Editing a minibinder against a putative metal-dependent hydrolase

The starting design was an 89-residue minibinder with three helices and a C-terminal loop, modelled against a putative metal-dependent hydrolase, or possibly one domain of it, from an Acidobacteriota bacterium. None of these binders was made or assayed, so every structure and binding effect here is a prediction.

Target sequence: MNPKQREEFISQIERFPAELEKTVGGLGEAQLESRYREGSWTVRQVVHHLADSHANAYIRMKMALTEDKPTIKPYDQDAWSELEDARKLPLGSSLDVLRGLHHRWTVLMRSMPAGAWSRRLIHPERGEMTLEEILEVYRNHGQKHLEHVRAALGK

Starting binder sequence: MTKAQKKFRTEIRRTVFQLLKSHAKKNPGADPDELFELAKKDLLEFYEDYKKSGNTLFSSEEFLKIINSAIRDYMDFYYGDNGPYEIKE

Co-folded model of the target and the binder:
Amino acid sequence: MNPKQREEFISQIERFPAELEKTVGGLGEAQLESRYREGSWTVRQVVHHLADSHANAYIRMKMALTEDKPTIKPYDQDAWSELEDARKLPLGSSLDVLRGLHHRWTVLMRSMPAGAWSRRLIHPERGEMTLEEILEVYRNHGQKHLEHVRAALGK
Amino acid sequence: MTKAQKKFRTEIRRTVFQLLKSHAKKNPGADPDELFELAKKDLLEFYEDYKKSGNTLFSSEEFLKIINSAIRDYMDFYYGDNGPYEIKE
């Protein structure tokens, strides 16, 4: 990834919370419980998952910037998606988390010298990953989930 | 879960991720549905090998749930797709 592509991905991550909020703003319960395909999570679960997943990614990036190849702890995203705050909660708190989180996250990413993007973390299940790979994965993760939310809503 | 179960669960999930990653590398551009179909035989063999091993650290039902959870985690992580990817007996 060249510096221009990296900045474009950071900018997409920066804009993501506002794009999500525009997409899911003002939804009723039937829409929140809708799915983009049979067996997928509901729109509600996806939004809360995004907050949880991106908070973990943010913390992991800080660990990799401050420790030498830290081993991160995975979490059970299926089990988390069934917890009360993912299953039943209105979206507002997770949208607020994403807004604050993505601001701090992109400030952090833009502060990184070019060499820091080669720093690594160890995922016990996925192996070693560079921070540049993490940037690419989470830019894609946000955009793909947004596509699925739009599909579930017929947008 | 016991310490032994936690360690083995991590190893099971690592194997699933490696199988999916190997197929993804061999088939660049495969979408998650195509990737799942390409990996399905290997995933089923992994499950069948466990059943034949006599290992009782997890029941065969528990082992299968761990495999299927790992498939879904892989698809979410790389494709943002939490569809119902699962192998069945």
């Amino acid at each position: 990834m060249n510096p221009k592509q990296r900045e474009e991905f950071i900018s997409q991550i920066e804009r993501f919370p506002a794009e999500l909020e525009k997409t899911v703003g003002g939804l009723g319960e039937a829409q929140l419980e809708s799915r983009y395909r049979e067996g997928s999570w509901t729109v509600r679960q996806v939004v809360h998952h995004l907050a949880d997943s991106h908070a973990n990614a943010y913390i992991r990036m800080k660990m990799a910037l401050t420790e030498d190849k830290p081993t991160i702890k995975p979490y059970d995203q299926d089990a988390w998606s069934e917890l009360e705050d993912a299953r039943k909660l209105p979206l507002g708190s997770s949208l607020d988390v994403l807004r604050g989180l993505h601001h701090r996250w992109t400030v952090l990413m833009r502060s990184m010298p070019a060499g820091a993007w080669s720093r690594r973390l160890i995922h016990p299940e996925r192996g070693e990953m560079t921070l540049e790979e993490i940037l690419e994965v989470y830019r894609n993760h946000g955009q793909k989930h947004l596509e699925h939310v739009r599909a579930a809503l017929g947008k | 879960m016991t310490k032994a179960q936690k360690k083995f669960r991590t190893e099971i999930r690592r194997t699933v991720f490696q199988l999916l990653k190997s197929h993804a590398k061999k088939n660049p551009g495969a979408d998650p549905d195509e990737l799942f179909e390409l990996a399905k035989k290997d995933l089923l063999e992994f499950y069948e090998d466990y059943k034949k091993s006599g290992n009782t650290l997890f029941s065969s039902e528990e082992f299968l749930k761990i495999i299927n959870s790992a498939i879904r985690d892989y698809m979410d992580f790389y494709y943002g797709d939490n569809g119902p990817y699962e192998i069945k007996e």

The binder's third helix lay across the middle of the site. Its D76 hydrogen-bonded to target H49, H141 and H145, its F77 and Y78 met a largely hydrophobic patch around target V137, and its R72 paired with target D78. On one flank, the first helix lay against target P124, E125 and R126. On the other, the C-terminal loop followed the target's loop from Y36 to W41. Each step below made one edit to the binder and was compared with the running best, initially this design.

1. N82M, in the C-terminal loop, was predicted to be harmless. The asparagine had rested against target W41 and hydrogen-bonded to its backbone. Methionine gave up that bond but lay against both S40 and W41, while binder D81 lost its hydrogen bond to target Y36. The added surface contact may have offset the lost polar ones. The starting design remained the running best.

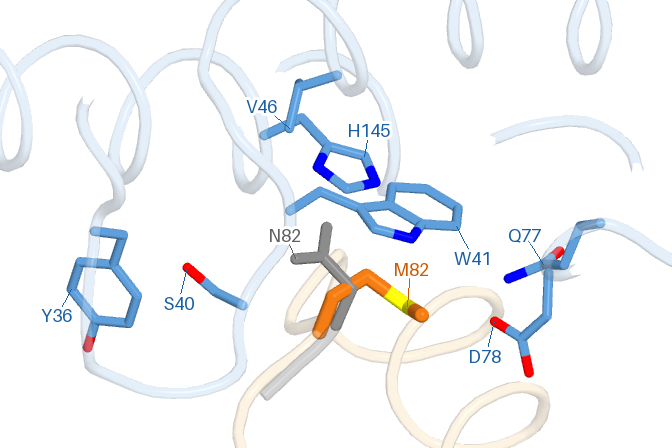
Close-up of N82M with target Y36, S40 and W41, showing the old side chain in gray, the new one in orange and target residues in blue. These views use one predicted model apiece and draw its polar contacts as dashes; only those that persist from model to model count as bonds in the text.

2. With G83K, in the same loop, predicted affinity was lower, and the edit was dropped. Glycine had only skimmed target Y36, R37, G39 and S40. Lysine pressed against R37, putting positive charge beside positive charge. Binder Y85 also lost its hydrogen bond to R37, and binder D81 its contact with target H148. Repulsion and a disturbed loop were both plausible causes.

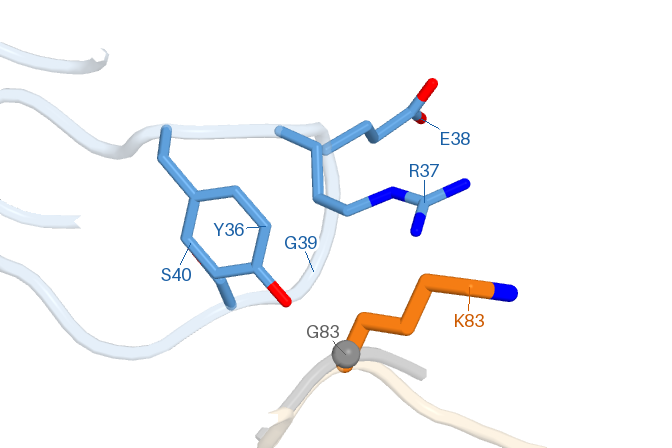
Close-up of G83K beside the target loop from Y36 to S40.

3. D76H, on the third helix, was predicted to bind far more weakly and was discarded. Aspartate had hydrogen-bonded to target H49, H141 and H145. Histidine kept the bonds to H49 and H145, added one to Q77 and reached W41, but lost H141. A compact, negatively charged carboxylate probably suited this histidine cluster much better than a larger, mostly neutral ring, whatever extra surface the ring touched.

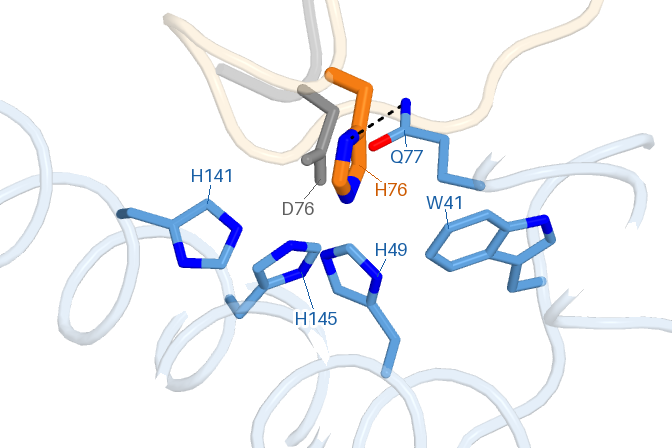
Close-up of D76H among target W41, H49, Q77, H141 and H145.

4. Y78M, further along that helix, was expected to be a weaker binder and was not kept. The tyrosine had leaned on target V137, whereas methionine found no lasting partner. Neighbouring binder F77 also lost touch with target Y138. The broad, rigid ring may have supported this hydrophobic patch in a way that a flexible chain could not.

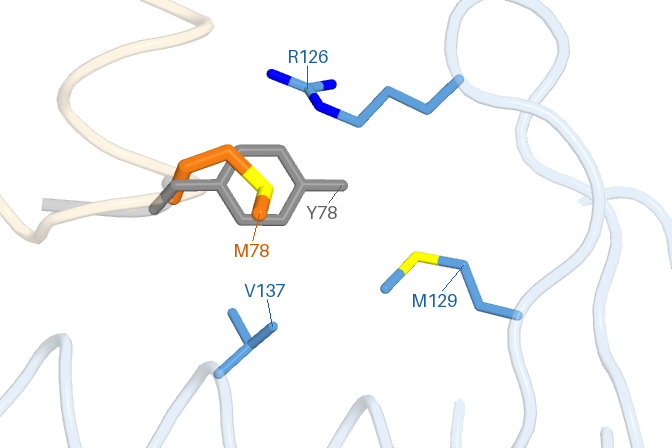
Close-up of Y78M with target R126, M129 and V137.

5. R72G left predicted affinity essentially unchanged, so the running best stood. Removing this third-helix side chain abolished the salt bridge to target D78 and left only a faint contact with target Q77. The bridge apparently added little, as often happens when ion pairing must compete with water.

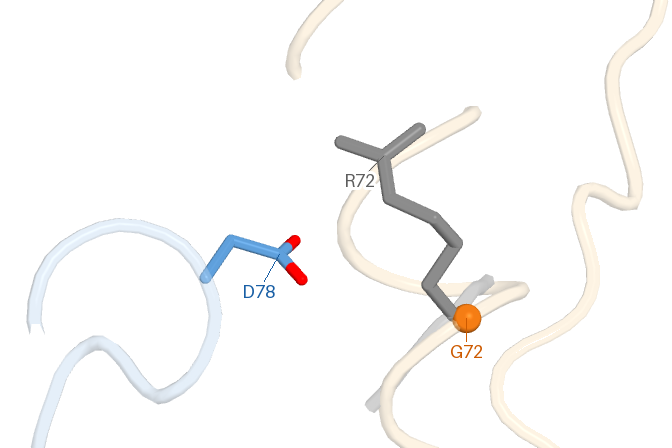
Close-up of R72G with target D78.

6. R72E made the design much less likely to bind, by the model, and was rejected. Where arginine had paired with target D78, glutamate set another negative charge beside it. A new backbone hydrogen bond from binder G83 to target R37 did not compensate. Since simply losing the bridge had been tolerated, repulsion was the likely cause, perhaps compounded by binder D73, which already sat near that aspartate.

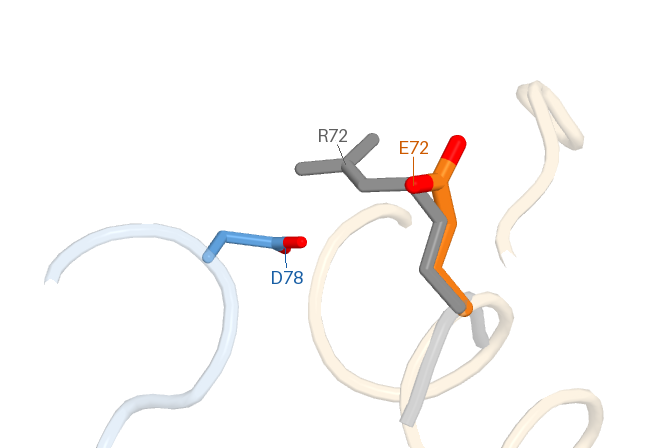
Close-up of R72E with target D78.

7. R72W was predicted to be harmful and was set aside. Tryptophan lost the salt bridge and only grazed target Q77 and D78. Glycine had lost the same bridge without penalty, so the trouble was more likely a bulky, hydrophobic ring in polar surroundings that offered it nothing to nestle against.

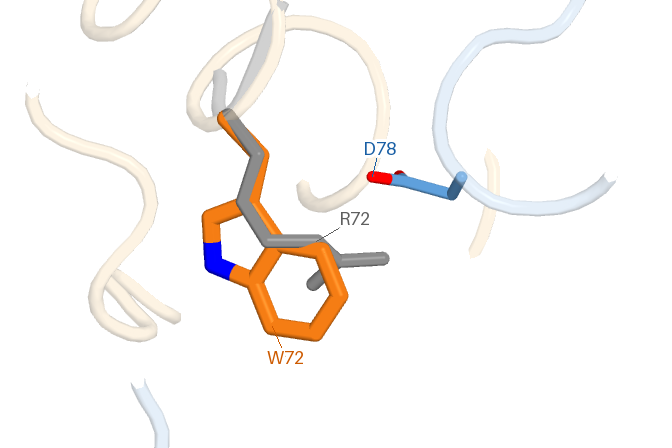
Close-up of R72W with target D78.

8. R72K was predicted to bind about as tightly as the running best, which kept its arginine. Lysine preserved the positive charge but formed no salt bridge, merely brushing target Q77 and D78. This fitted the view that the position could do without the ion pair, provided it carried neither an acid nor a bulky ring.

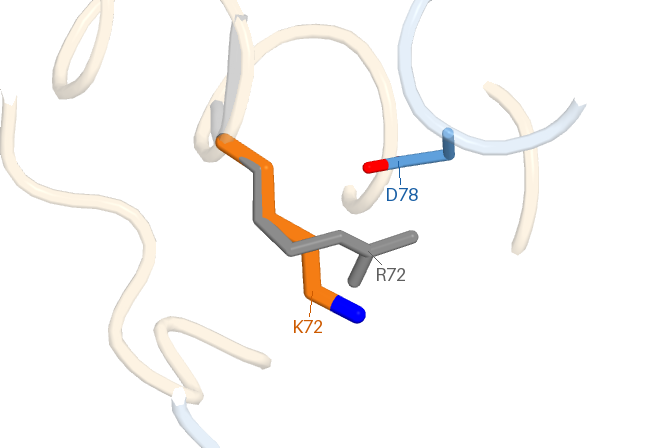
Close-up of R72K with target D78.

9. P84W, back in the C-terminal loop, made no real difference to predicted affinity and was not adopted. Proline had rested on target G39, and tryptophan did the same. The much larger side chain gained no new partner, suggesting that there was room here but no pocket to fill.

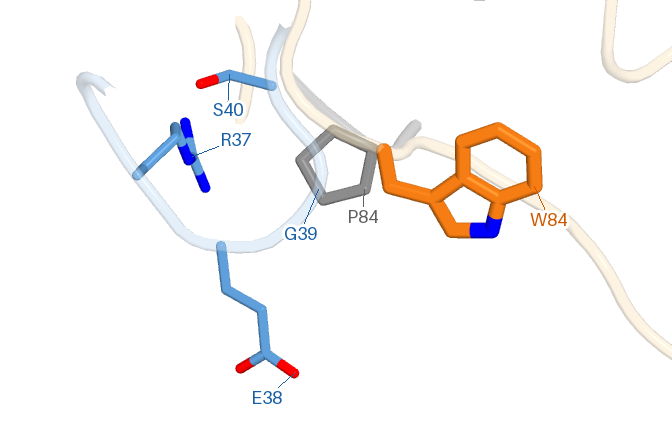
Close-up of P84W beside target R37, E38, G39 and S40.

10. F77L, on the third helix, was predicted to bind more tightly and became the running best. Phenylalanine had contacted target R126, M129, V137 and Y138. Leucine let go of M129 and kept the rest, so added contact could not explain the gain. The smaller, branched side chain may simply have fitted this hydrophobic patch more comfortably.

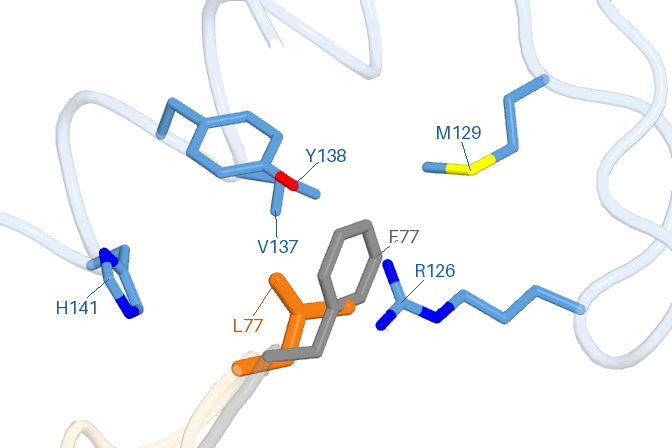
Close-up of F77L with target R126, M129, V137 and Y138.

11. E48L, made on the design now carrying L77, was predicted to be harmless but was not retained. Neither glutamate nor leucine at this second-helix position held any persistent contact with the target. Exchanging a charge for a hydrophobic group evidently mattered little away from the interface.

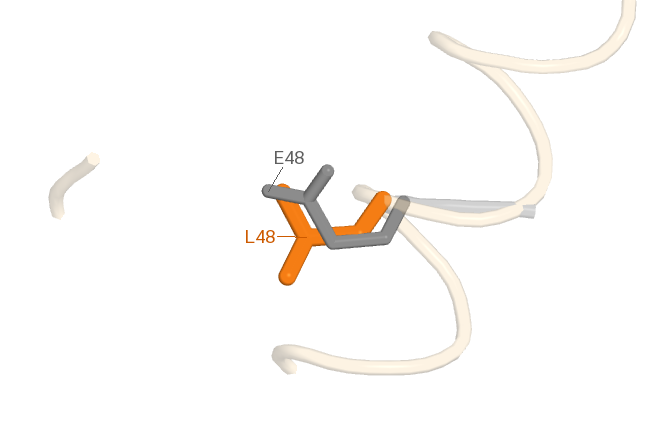
Close-up of E48L, with no target residue near enough to be drawn.

12. For Y78I, predicted affinity was lower, and tyrosine stayed. In the running best, the ring only lightly touched target V137, and isoleucine traded that for an equally marginal contact with target K144. Such faint contacts hardly explained the loss. Since methionine had also fared worse, the tyrosine may have helped shape the end of the third helix, where a beta-branched residue would also be less comfortable.

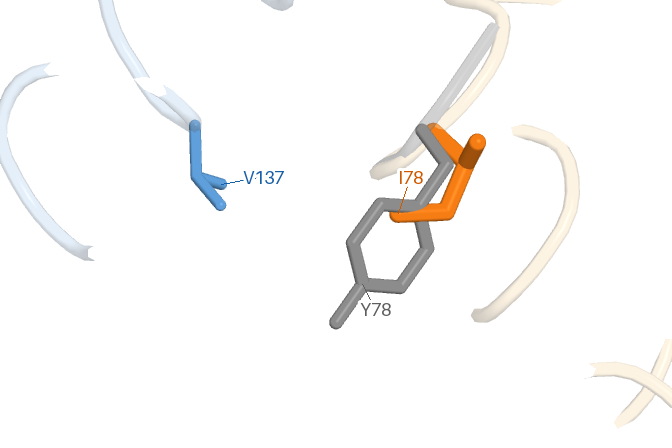
Close-up of Y78I with target V137.

13. R13Q, on the first helix, was expected to give a weaker binder and was dropped. Glutamine still lay against target E125 but could not form arginine's salt bridge. The third helix's contacts shifted too: binder D73 moved from near target D78 to lie against E125, binder R72 settled against D78, and binder D73 and D76 lost hydrogen bonds to target Q77. Removing the positive charge probably cost both an attraction and a buffer between acidic side chains.

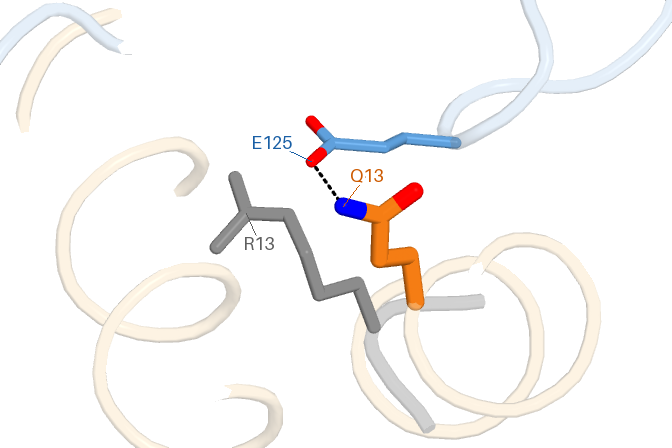
Close-up of R13Q with target E125.

14. F46H brought no appreciable change in predicted binding, and phenylalanine was retained. This second-helix position had no stable contact with the target before or after, so the more polar ring had no interaction there to gain or lose.

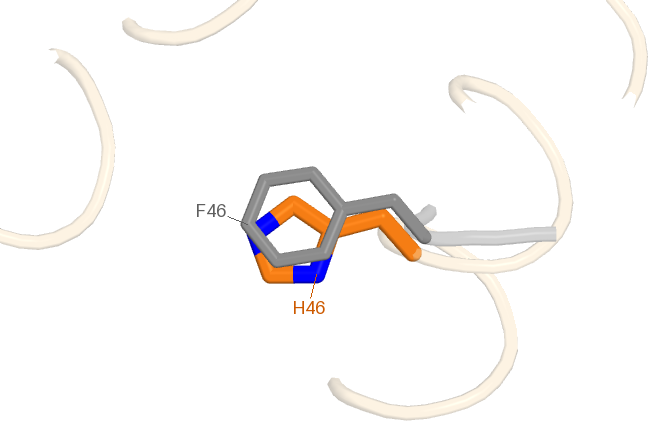
Close-up of F46H, with no target residue near enough to be drawn.

15. With P84A, the design was about as likely to bind as before, by the model, and the running best was unchanged. Proline had been lying against target E38 and G39, while alanine only just reached E38. With both a large and a small replacement tolerated, this loop contact seemed to contribute little.

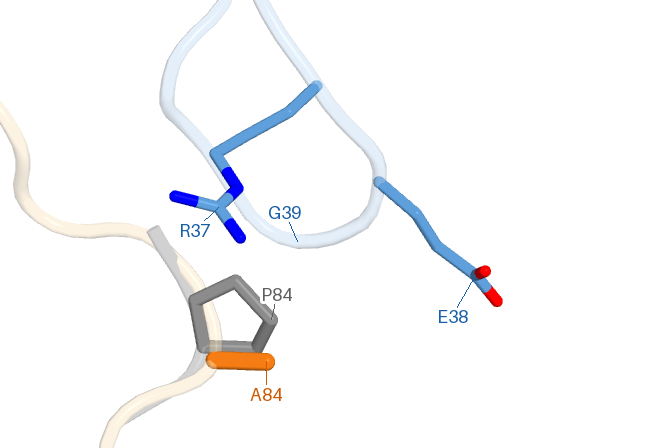
Close-up of P84A beside target R37, E38 and G39.

16. R9H, on the first helix, was predicted to be neutral and was not carried forward. The arginine had formed a salt bridge with target D76 in the starting design, but in the running best it only skimmed target E125. Histidine made no lasting contact, so there had apparently been little left to lose.

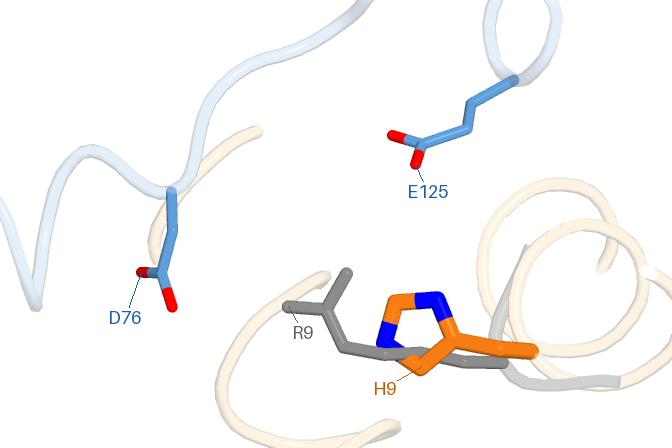
Close-up of R9H with target D76 and E125.

17. R13K was predicted to be helpful and became the running best. Like arginine, lysine lay against target E125 and formed a salt bridge with it. Elsewhere, binder D73 came near E125 and binder D76 lost its hydrogen bond to target Q77, neither of which explained a gain. The glutamine result suggested that positive charge mattered here, and lysine may have presented it with better geometry.

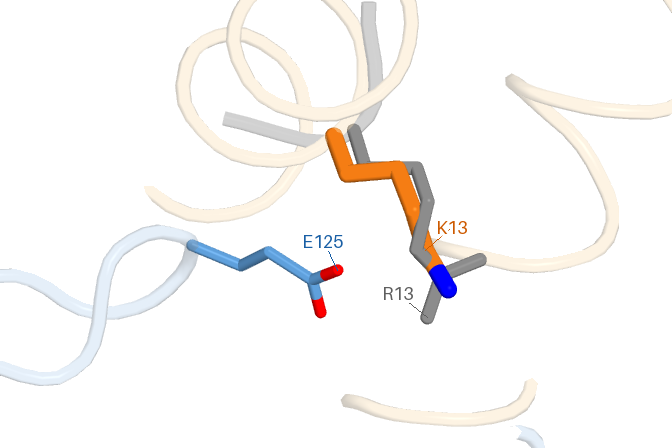
Close-up of R13K with target E125.

The best design overall carried F77L and R13K. It was predicted to bind far more tightly than the starting design, and its interface was modelled with confidence.

Final binder sequence: MTKAQKKFRTEIKRTVFQLLKSHAKKNPGADPDELFELAKKDLLEFYEDYKKSGNTLFSSEEFLKIINSAIRDYMDLYYGDNGPYEIKE

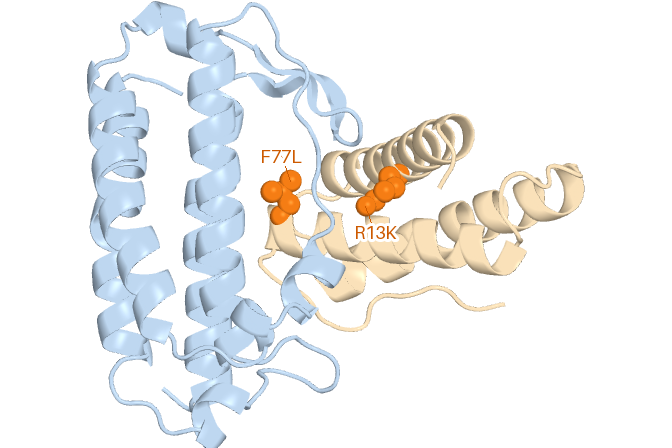
The whole final complex, with the target in pale blue, the binder in pale orange and the F77L and R13K side chains as orange spheres.

For this target, the predictions favored a binder with aspartate at position 76, hydrogen-bonded to target H49, H141 and H145. Beside it, they preferred leucine to phenylalanine at 77, against target R126, V137 and Y138, and tyrosine to methionine or isoleucine at 78. Binder position 13 did best with a positive charge facing target E125, lysine ahead of arginine. The final model also held binder G80's backbone against target H145 and H148, and binder D33, D81 and Y85 around target R37, although those positions were never edited. Binder positions 9, 46, 48, 82 and 84 tolerated the replacements tried. The predictions argued against histidine at binder position 76, glutamine at 13, an acid or bulky ring at 72 beside target D78, and lysine in place of binder G83 beside target R37.